Side-chain replacements in a nanobody against Holliday junction resolvase

The target is Holliday junction resolvase from Acidithiobacillus: MSGRRSRNKGSRAERELFGLLADRLGQVVTRNLSQTRDAGCDSLSVPGFAIECKRVETTFQNAWMRQAVEATHSGHEIPVVFYRQSHHPWRAAFRCSDLLNHQAYTGLAHLDLDDAATFMRERVAPC

The starting nanobody is: QVQLQESGGGLVQSGGSLRLSCAASRNIEIFDVMGWYRQAPGNQRELVASITSDGVAYYVDSVKGRFTISRDIAENTVYLQMNSLNPEDTAVYYCKGTLVVKGIVENYWGKGTQVTVSS

All structures and binding effects described here come from computation, and none has been measured.

The first design makes the replacements p.Tyr58Gly/p.Thr98Asn/p.Ile104Leu in the binder, numbered sequentially along its chain. Its predicted affinity falls far below that of the starting baseline. In CDR2, Tyr58 rests against target Leu20, Pro89 and Leu113 and hydrogen-bonds to the backbone of target Trp90, while the two CDR3 residues only graze the surface. The variant has no reliable pose. Losing the tyrosine is the likeliest cause, though the three changes cannot be separated.

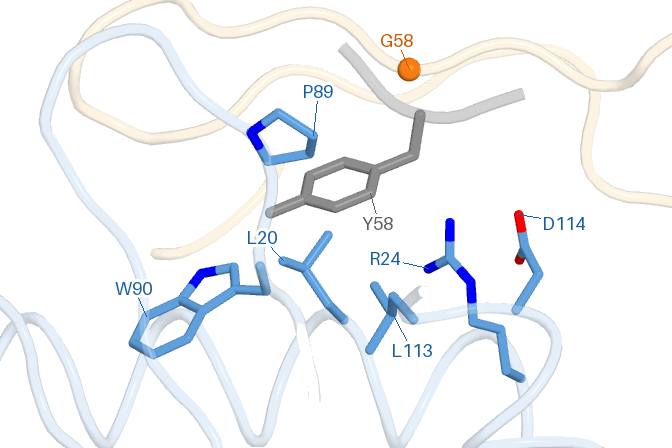
The p.Tyr58Gly site near target Leu20, Pro89 and Trp90, with the old side chain gray, the new residue orange and the target blue. The close-ups each come from a single predicted structure, whose polar contacts are dashed; the description keeps to bonds found in a majority of the models.

The next design carries p.Val33Phe in CDR1. Its computed affinity exceeds that of the baseline. Valine touches target Gly19 and Leu20, and phenylalanine keeps both while reaching target Asp23. Glycine leaves an open patch on a helix, which a broad ring plausibly covers better. Elsewhere, binder Tyr37, Asp54 and Val56 gain contacts, while Asp32 loses some packing. Phe33 joins the baseline.

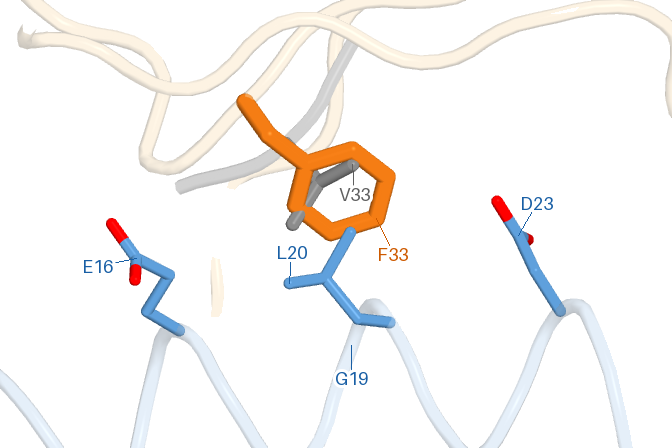
The p.Val33Phe replacement beside target Gly19, Leu20 and Asp23.

With p.Tyr58Phe applied, binding is predicted to be greatly reduced. The ring remains, but the hydroxyl that can bond to the backbone of target Trp90 is gone, and the binder cannot be placed with confidence. In this background, that polar anchor seems to matter in addition to hydrophobic bulk.

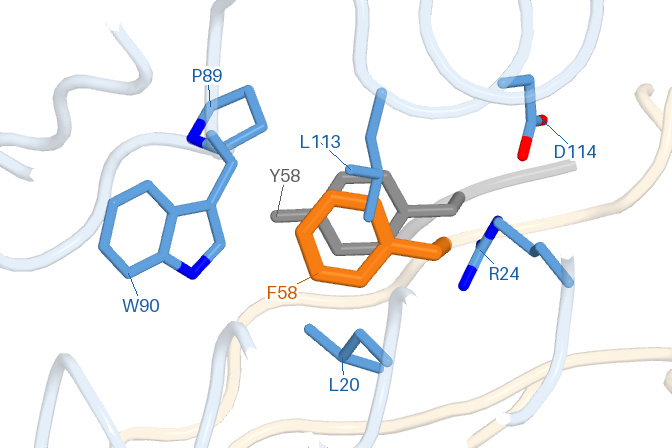
The p.Tyr58Phe replacement beside target Pro89, Trp90 and Leu113.

Introducing p.Ser50Gln/p.Asp54Tyr/p.Lys96Arg is expected to lower affinity sharply. In the baseline, Ser50 hydrogen-bonds to target Arg24, Asp54 pairs with target Arg84, and Lys96 pairs with target Asp23. Tyrosine removes a charge, while glutamine and arginine alter the reach of the other two polar groups. No dependable pose emerges to show which matters most.

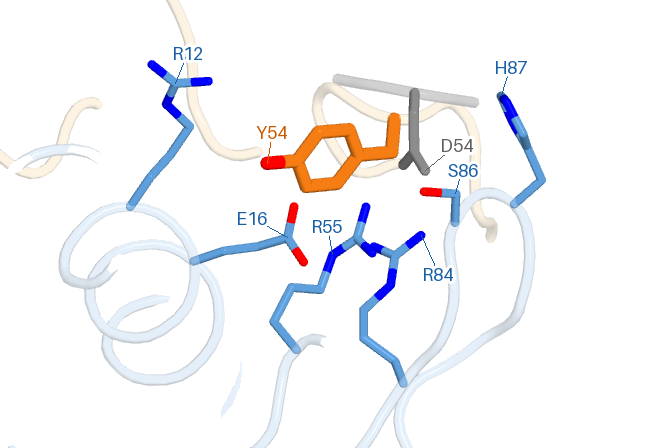
The p.Asp54Tyr replacement, laid onto the earlier pose, near target Glu16, Arg84 and His87.

The p.Phe33Thr/p.Asp54Thr/p.Tyr58His variant's modelled affinity decreases steeply. It gives up the ring over target Gly19, the charge facing target Arg84 and the tyrosine beside target Trp90. Its placement is uncertain, but these small or polar substitutes probably supply neither the packing nor the charge pairing.

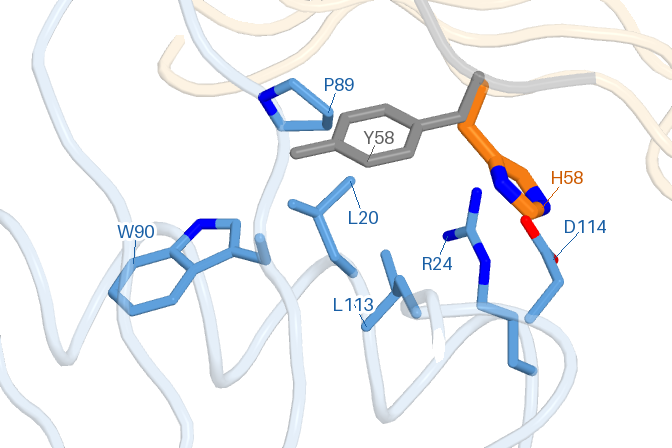
The p.Tyr58His replacement, laid onto the earlier pose, near target Leu20, Pro89 and Trp90.

The predicted affinity conferred by p.Tyr58Met trails the baseline by a wide margin. Methionine still touches target Leu20, but loses tyrosine's contacts with target Pro89 and Leu113 and its bond to target Trp90. On its own, a flexible hydrophobic chain apparently does only part of tyrosine's job.

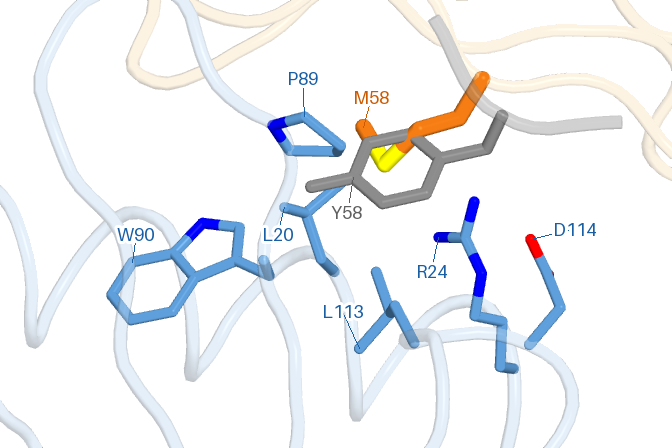
The p.Tyr58Met replacement among target Leu20, Pro89, Trp90 and Leu113.

With p.Phe33Asp/p.Tyr59Glu/p.Val100Leu, modelled binding is much weaker. No clear pose is found, so we reason from the baseline. Asp33 would put a negative charge where the ring meets target Leu20 and Asp23, and Glu59 would put another near target Asp114. Repulsion and lost packing are plausible causes. The effect of enlarging Val100, which touches target Arg15, is unresolved.

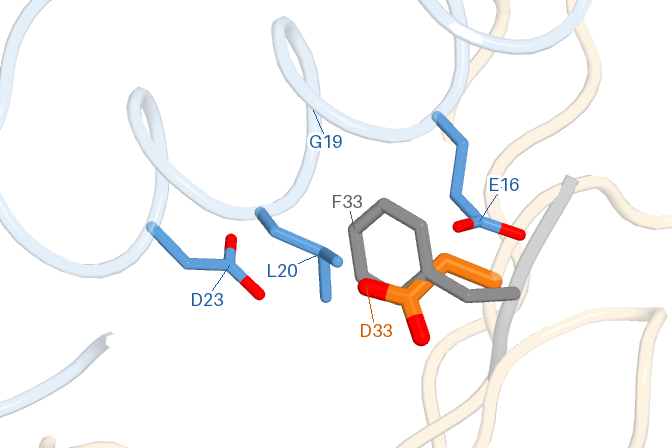
The p.Phe33Asp replacement, laid onto the earlier pose, near target Glu16, Leu20 and Asp23.

The combination p.Asp32Glu/p.Phe33Val/p.Val56Gly is expected to cut affinity severely. It lengthens the acid paired with target Arg15, shrinks position 33 again, and removes the side chain lying against target His87, His88 and Pro89. The binder has no convincing placement. Since the starting design docks with Val33, the other replacements probably contribute.

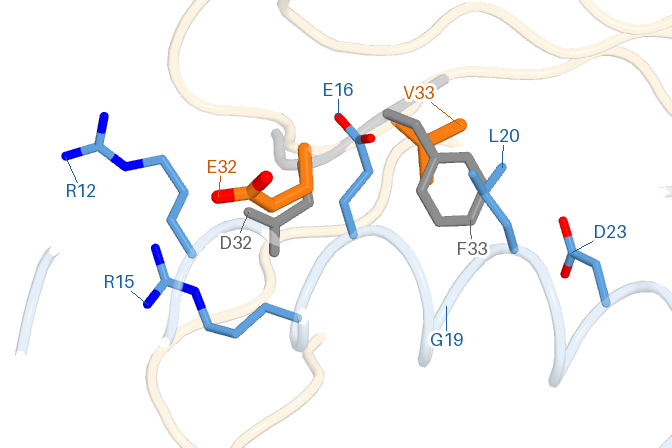
The p.Phe33Val/p.Asp32Glu replacements, laid onto the earlier pose, near target Arg15, Gly19 and Leu20.

For p.Ser50Leu, computed affinity drops substantially. Serine at the start of CDR2 hydrogen-bonds to target Arg24. Leucine cannot make that bond and needs more room, and either difference could explain why the pose becomes unreliable.

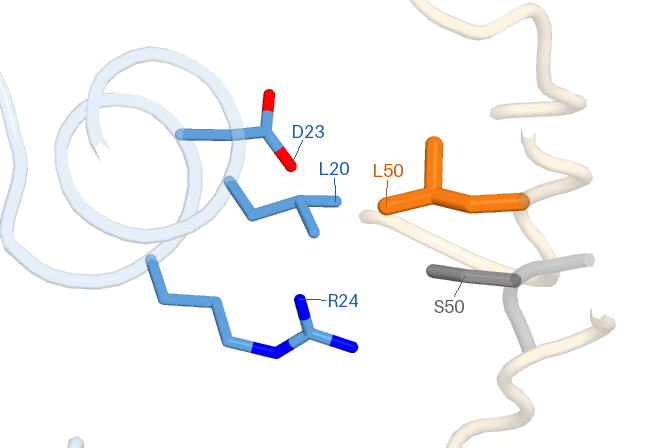
The p.Ser50Leu replacement beside target Leu20, Asp23 and Arg24.

The affinity predicted for p.Asp32Glu/p.Ser50Lys/p.Val105Met lies far below the baseline. Lysine would replace the serine bond with a positive charge beside target Arg24, a likely source of repulsion. Glu32 may disturb the pairing with target Arg15, whereas Val105 has no consistent contact to lose in this baseline. Without a trustworthy pose, these remain inferences.

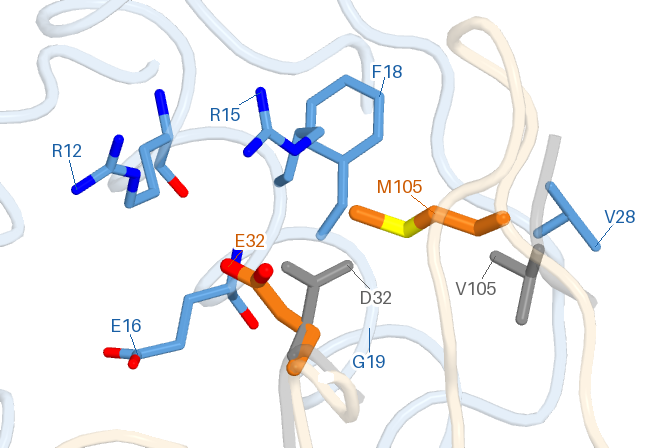
The p.Asp32Glu/p.Val105Met replacements, laid onto the earlier pose, near target Arg15 and Phe18.

With p.Thr52Ile/p.Tyr58Met/p.Gly103Asp applied, binding is predicted to be enhanced. Thr52 lies against target Glu16 alone, whereas isoleucine also reaches target Leu20 and Arg84. Neighbouring Ser53 gains hydrogen bonds to target Glu16 and Arg84, and Asp54 no longer sits close to the like charge of target Glu16. Met58 contacts target Pro89 and Leu113, without the bond to target Trp90. In CDR3, Gly103 only brushes target Phe18, while Asp103 leans on target Arg31.

Recall that p.Tyr58Met alone fares badly. Perhaps Ile52 now covers target Leu20 and makes the tyrosine anchor dispensable, although its contribution is not isolated from that of Asp103. A replacement's effect depends on its company. All three enter the baseline.

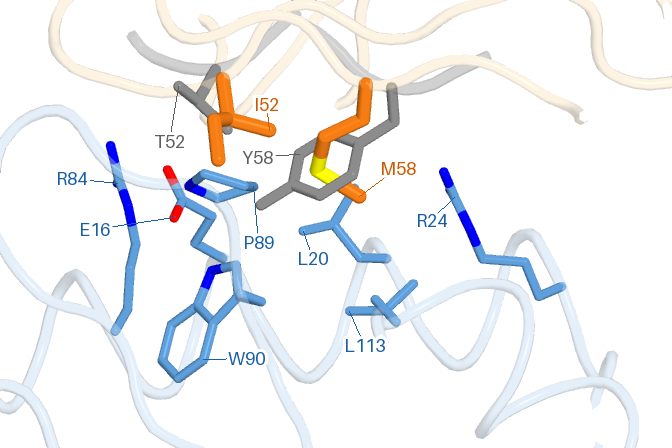
The p.Tyr58Met/p.Thr52Ile replacements among target Glu16, Leu20, Arg84, Pro89 and Leu113.

Adding p.Ser53Ile/p.Val56Thr/p.Tyr59Trp is expected to lower affinity greatly. Isoleucine lacks the hydroxyl that bonds to target Glu16 and Arg84, threonine makes the contact with the target His87 to Pro89 loop more polar, and tryptophan adds bulk near target Asp114. The pose is undetermined, and the lost serine bonds are one reasonable explanation.

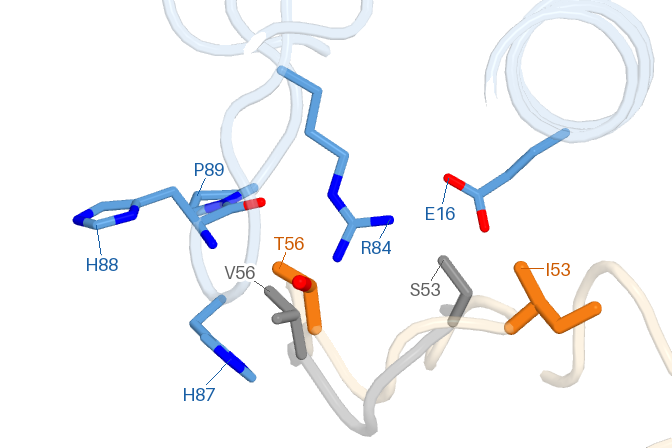
The p.Val56Thr/p.Ser53Ile replacements, laid onto the earlier pose, near target Glu16, Arg84 and His88.

The p.Asp32Tyr/p.Ser53Tyr/p.Lys102Thr variant's predicted affinity decreases sharply. Gone are the Asp32 salt bridge to target Arg15, the Ser53 hydrogen bonds, and the Lys102 contacts with target Arg31 and Leu33. The binder adopts another pose, with Tyr32 against target Leu99, Leu100 and Phe119, Tyr53 grazing target Leu99, and Thr102 on target Thr106. These new contacts apparently do not repay the loss of the polar network.

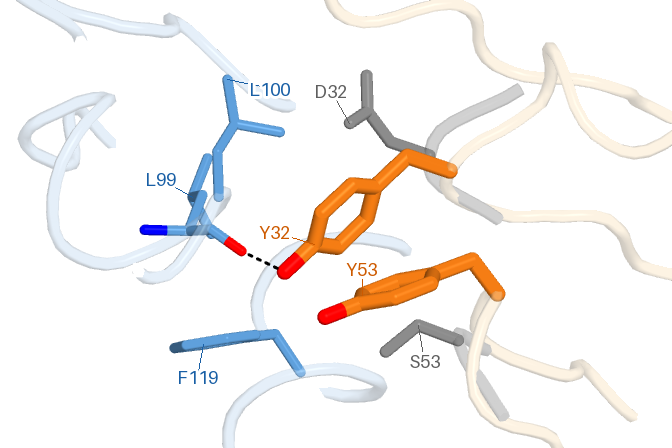
The p.Asp32Tyr/p.Ser53Tyr replacements near target Leu99, Leu100 and Phe119, with the baseline laid onto the variant's pose.

The computed affinity of p.Asp32Phe/p.Ile52Gln/p.Ser53Thr falls far short of the baseline. Again the binder moves. Phe32 lies on target Leu99 and Leu100, Gln52 exchanges isoleucine's packing for a hydrogen bond to target Arg123, and Thr53 has no lasting partner. Both relocated designs have an aromatic residue at 32, which may favor this hydrophobic patch, but both also lose Ser53.

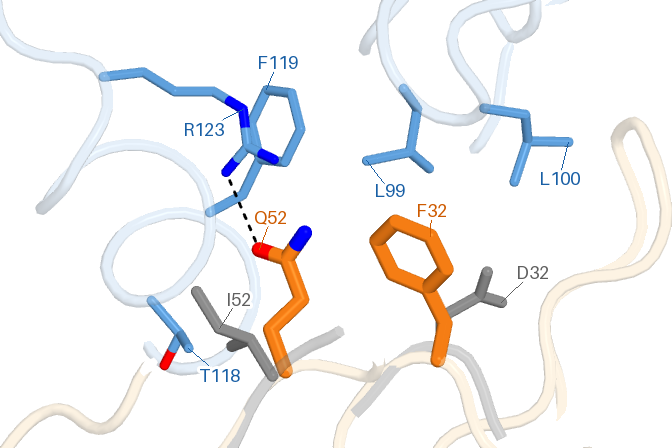
The p.Ile52Gln/p.Asp32Phe replacements near target Leu99, Leu100 and Arg123, with the baseline laid onto the variant's pose.

With p.Asp54Tyr/p.Asp103Tyr/p.Val105Ala, modelled binding is heavily reduced. In the baseline, Asp54 pairs with target Arg84, Asp103 touches target Arg31, and Val105 meets target Phe18. Swapping two acids beside arginines for bulky neutral rings probably spoils the charge match, and alanine offers less packing. No credible pose is available to separate these effects.

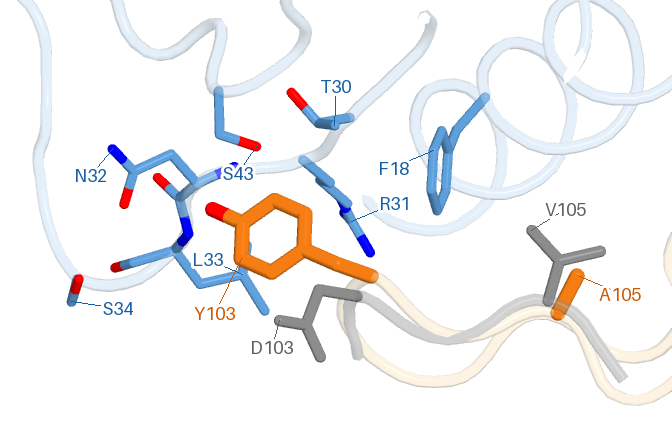
The p.Asp103Tyr/p.Val105Ala replacements, laid onto the earlier pose, near target Phe18, Arg31 and Leu33.

Placing p.Asp54Glu/p.Leu99Arg/p.Ile104Thr in the binder is expected to raise affinity. Glutamate keeps aspartate's salt bridge to target Arg84 and its contacts with target His87. One methylene longer, it also pairs with target Arg55 and lies against target Ser86. Binder position 99 makes no persistent contact before or after, and position 104 still only skims target Phe18. Glu54 is thus a plausible contributor, though it is not tested alone. All three replacements are kept.

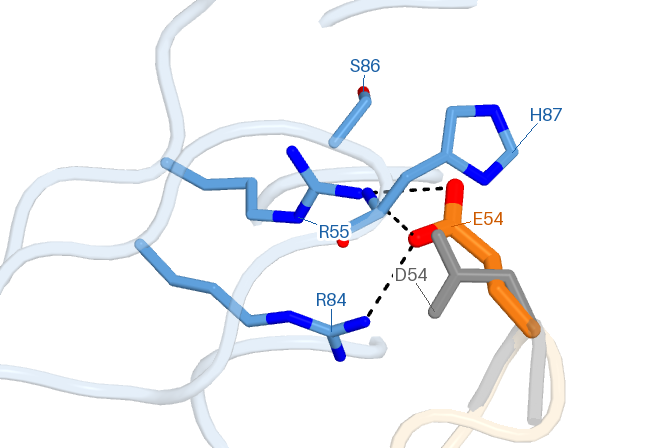
The p.Asp54Glu replacement among target Arg55, Arg84, Ser86 and His87.

The best design overall carries p.Val33Phe/p.Thr52Ile/p.Asp54Glu/p.Tyr58Met/p.Leu99Arg/p.Gly103Asp/p.Ile104Thr. It is predicted to bind far better than the start, with a confidently modelled interface.

Its sequence is: QVQLQESGGGLVQSGGSLRLSCAASRNIEIFDFMGWYRQAPGNQRELVASIISEGVAMYVDSVKGRFTISRDIAENTVYLQMNSLNPEDTAVYYCKGTRVVKDTVENYWGKGTQVTVSS

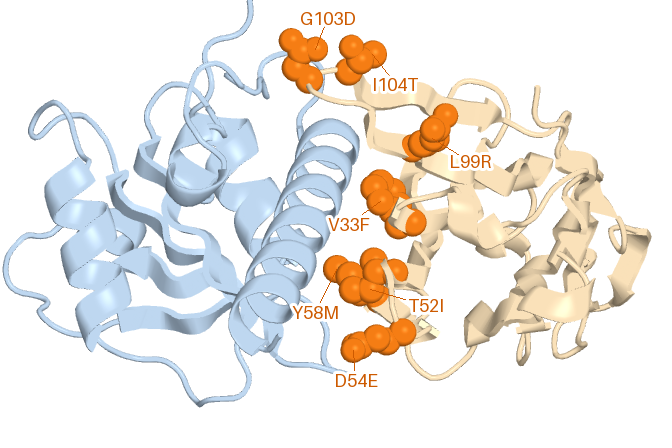
The whole final complex, with the target pale blue, the binder pale orange and side chains that differ from the start as orange spheres.

The predictions favor a binder with hydrophobic packing surrounded by matched polar groups. The packing comes from an aromatic ring at 33 over target Gly19 and Leu20, a branched aliphatic chain at 52, and valine at 56 against the target loop at Pro89. Position 58 suits tyrosine, with methionine succeeding only alongside Ile52 and Asp103. In CDR3, Val100 and Val105 cover target Phe18, while Lys102 and Asp103 meet target Arg31.

Around that packing, the favored designs have aspartate at 32 for target Arg15, an acid at 54 long enough to reach target Arg55 and Arg84, and Tyr37 and Lys96 for target Asp23. Small serines supply hydrogen bonds, from 50 to target Arg24 and from 53 to target Glu16 and Arg84. The predictions disfavor enlarging Ser50 or replacing Tyr58 on its own. Less directly, since the evidence comes from combined replacements, they also disfavor aromatics at 32 or 54, small polar or acidic residues at 33, and added bulk at 53.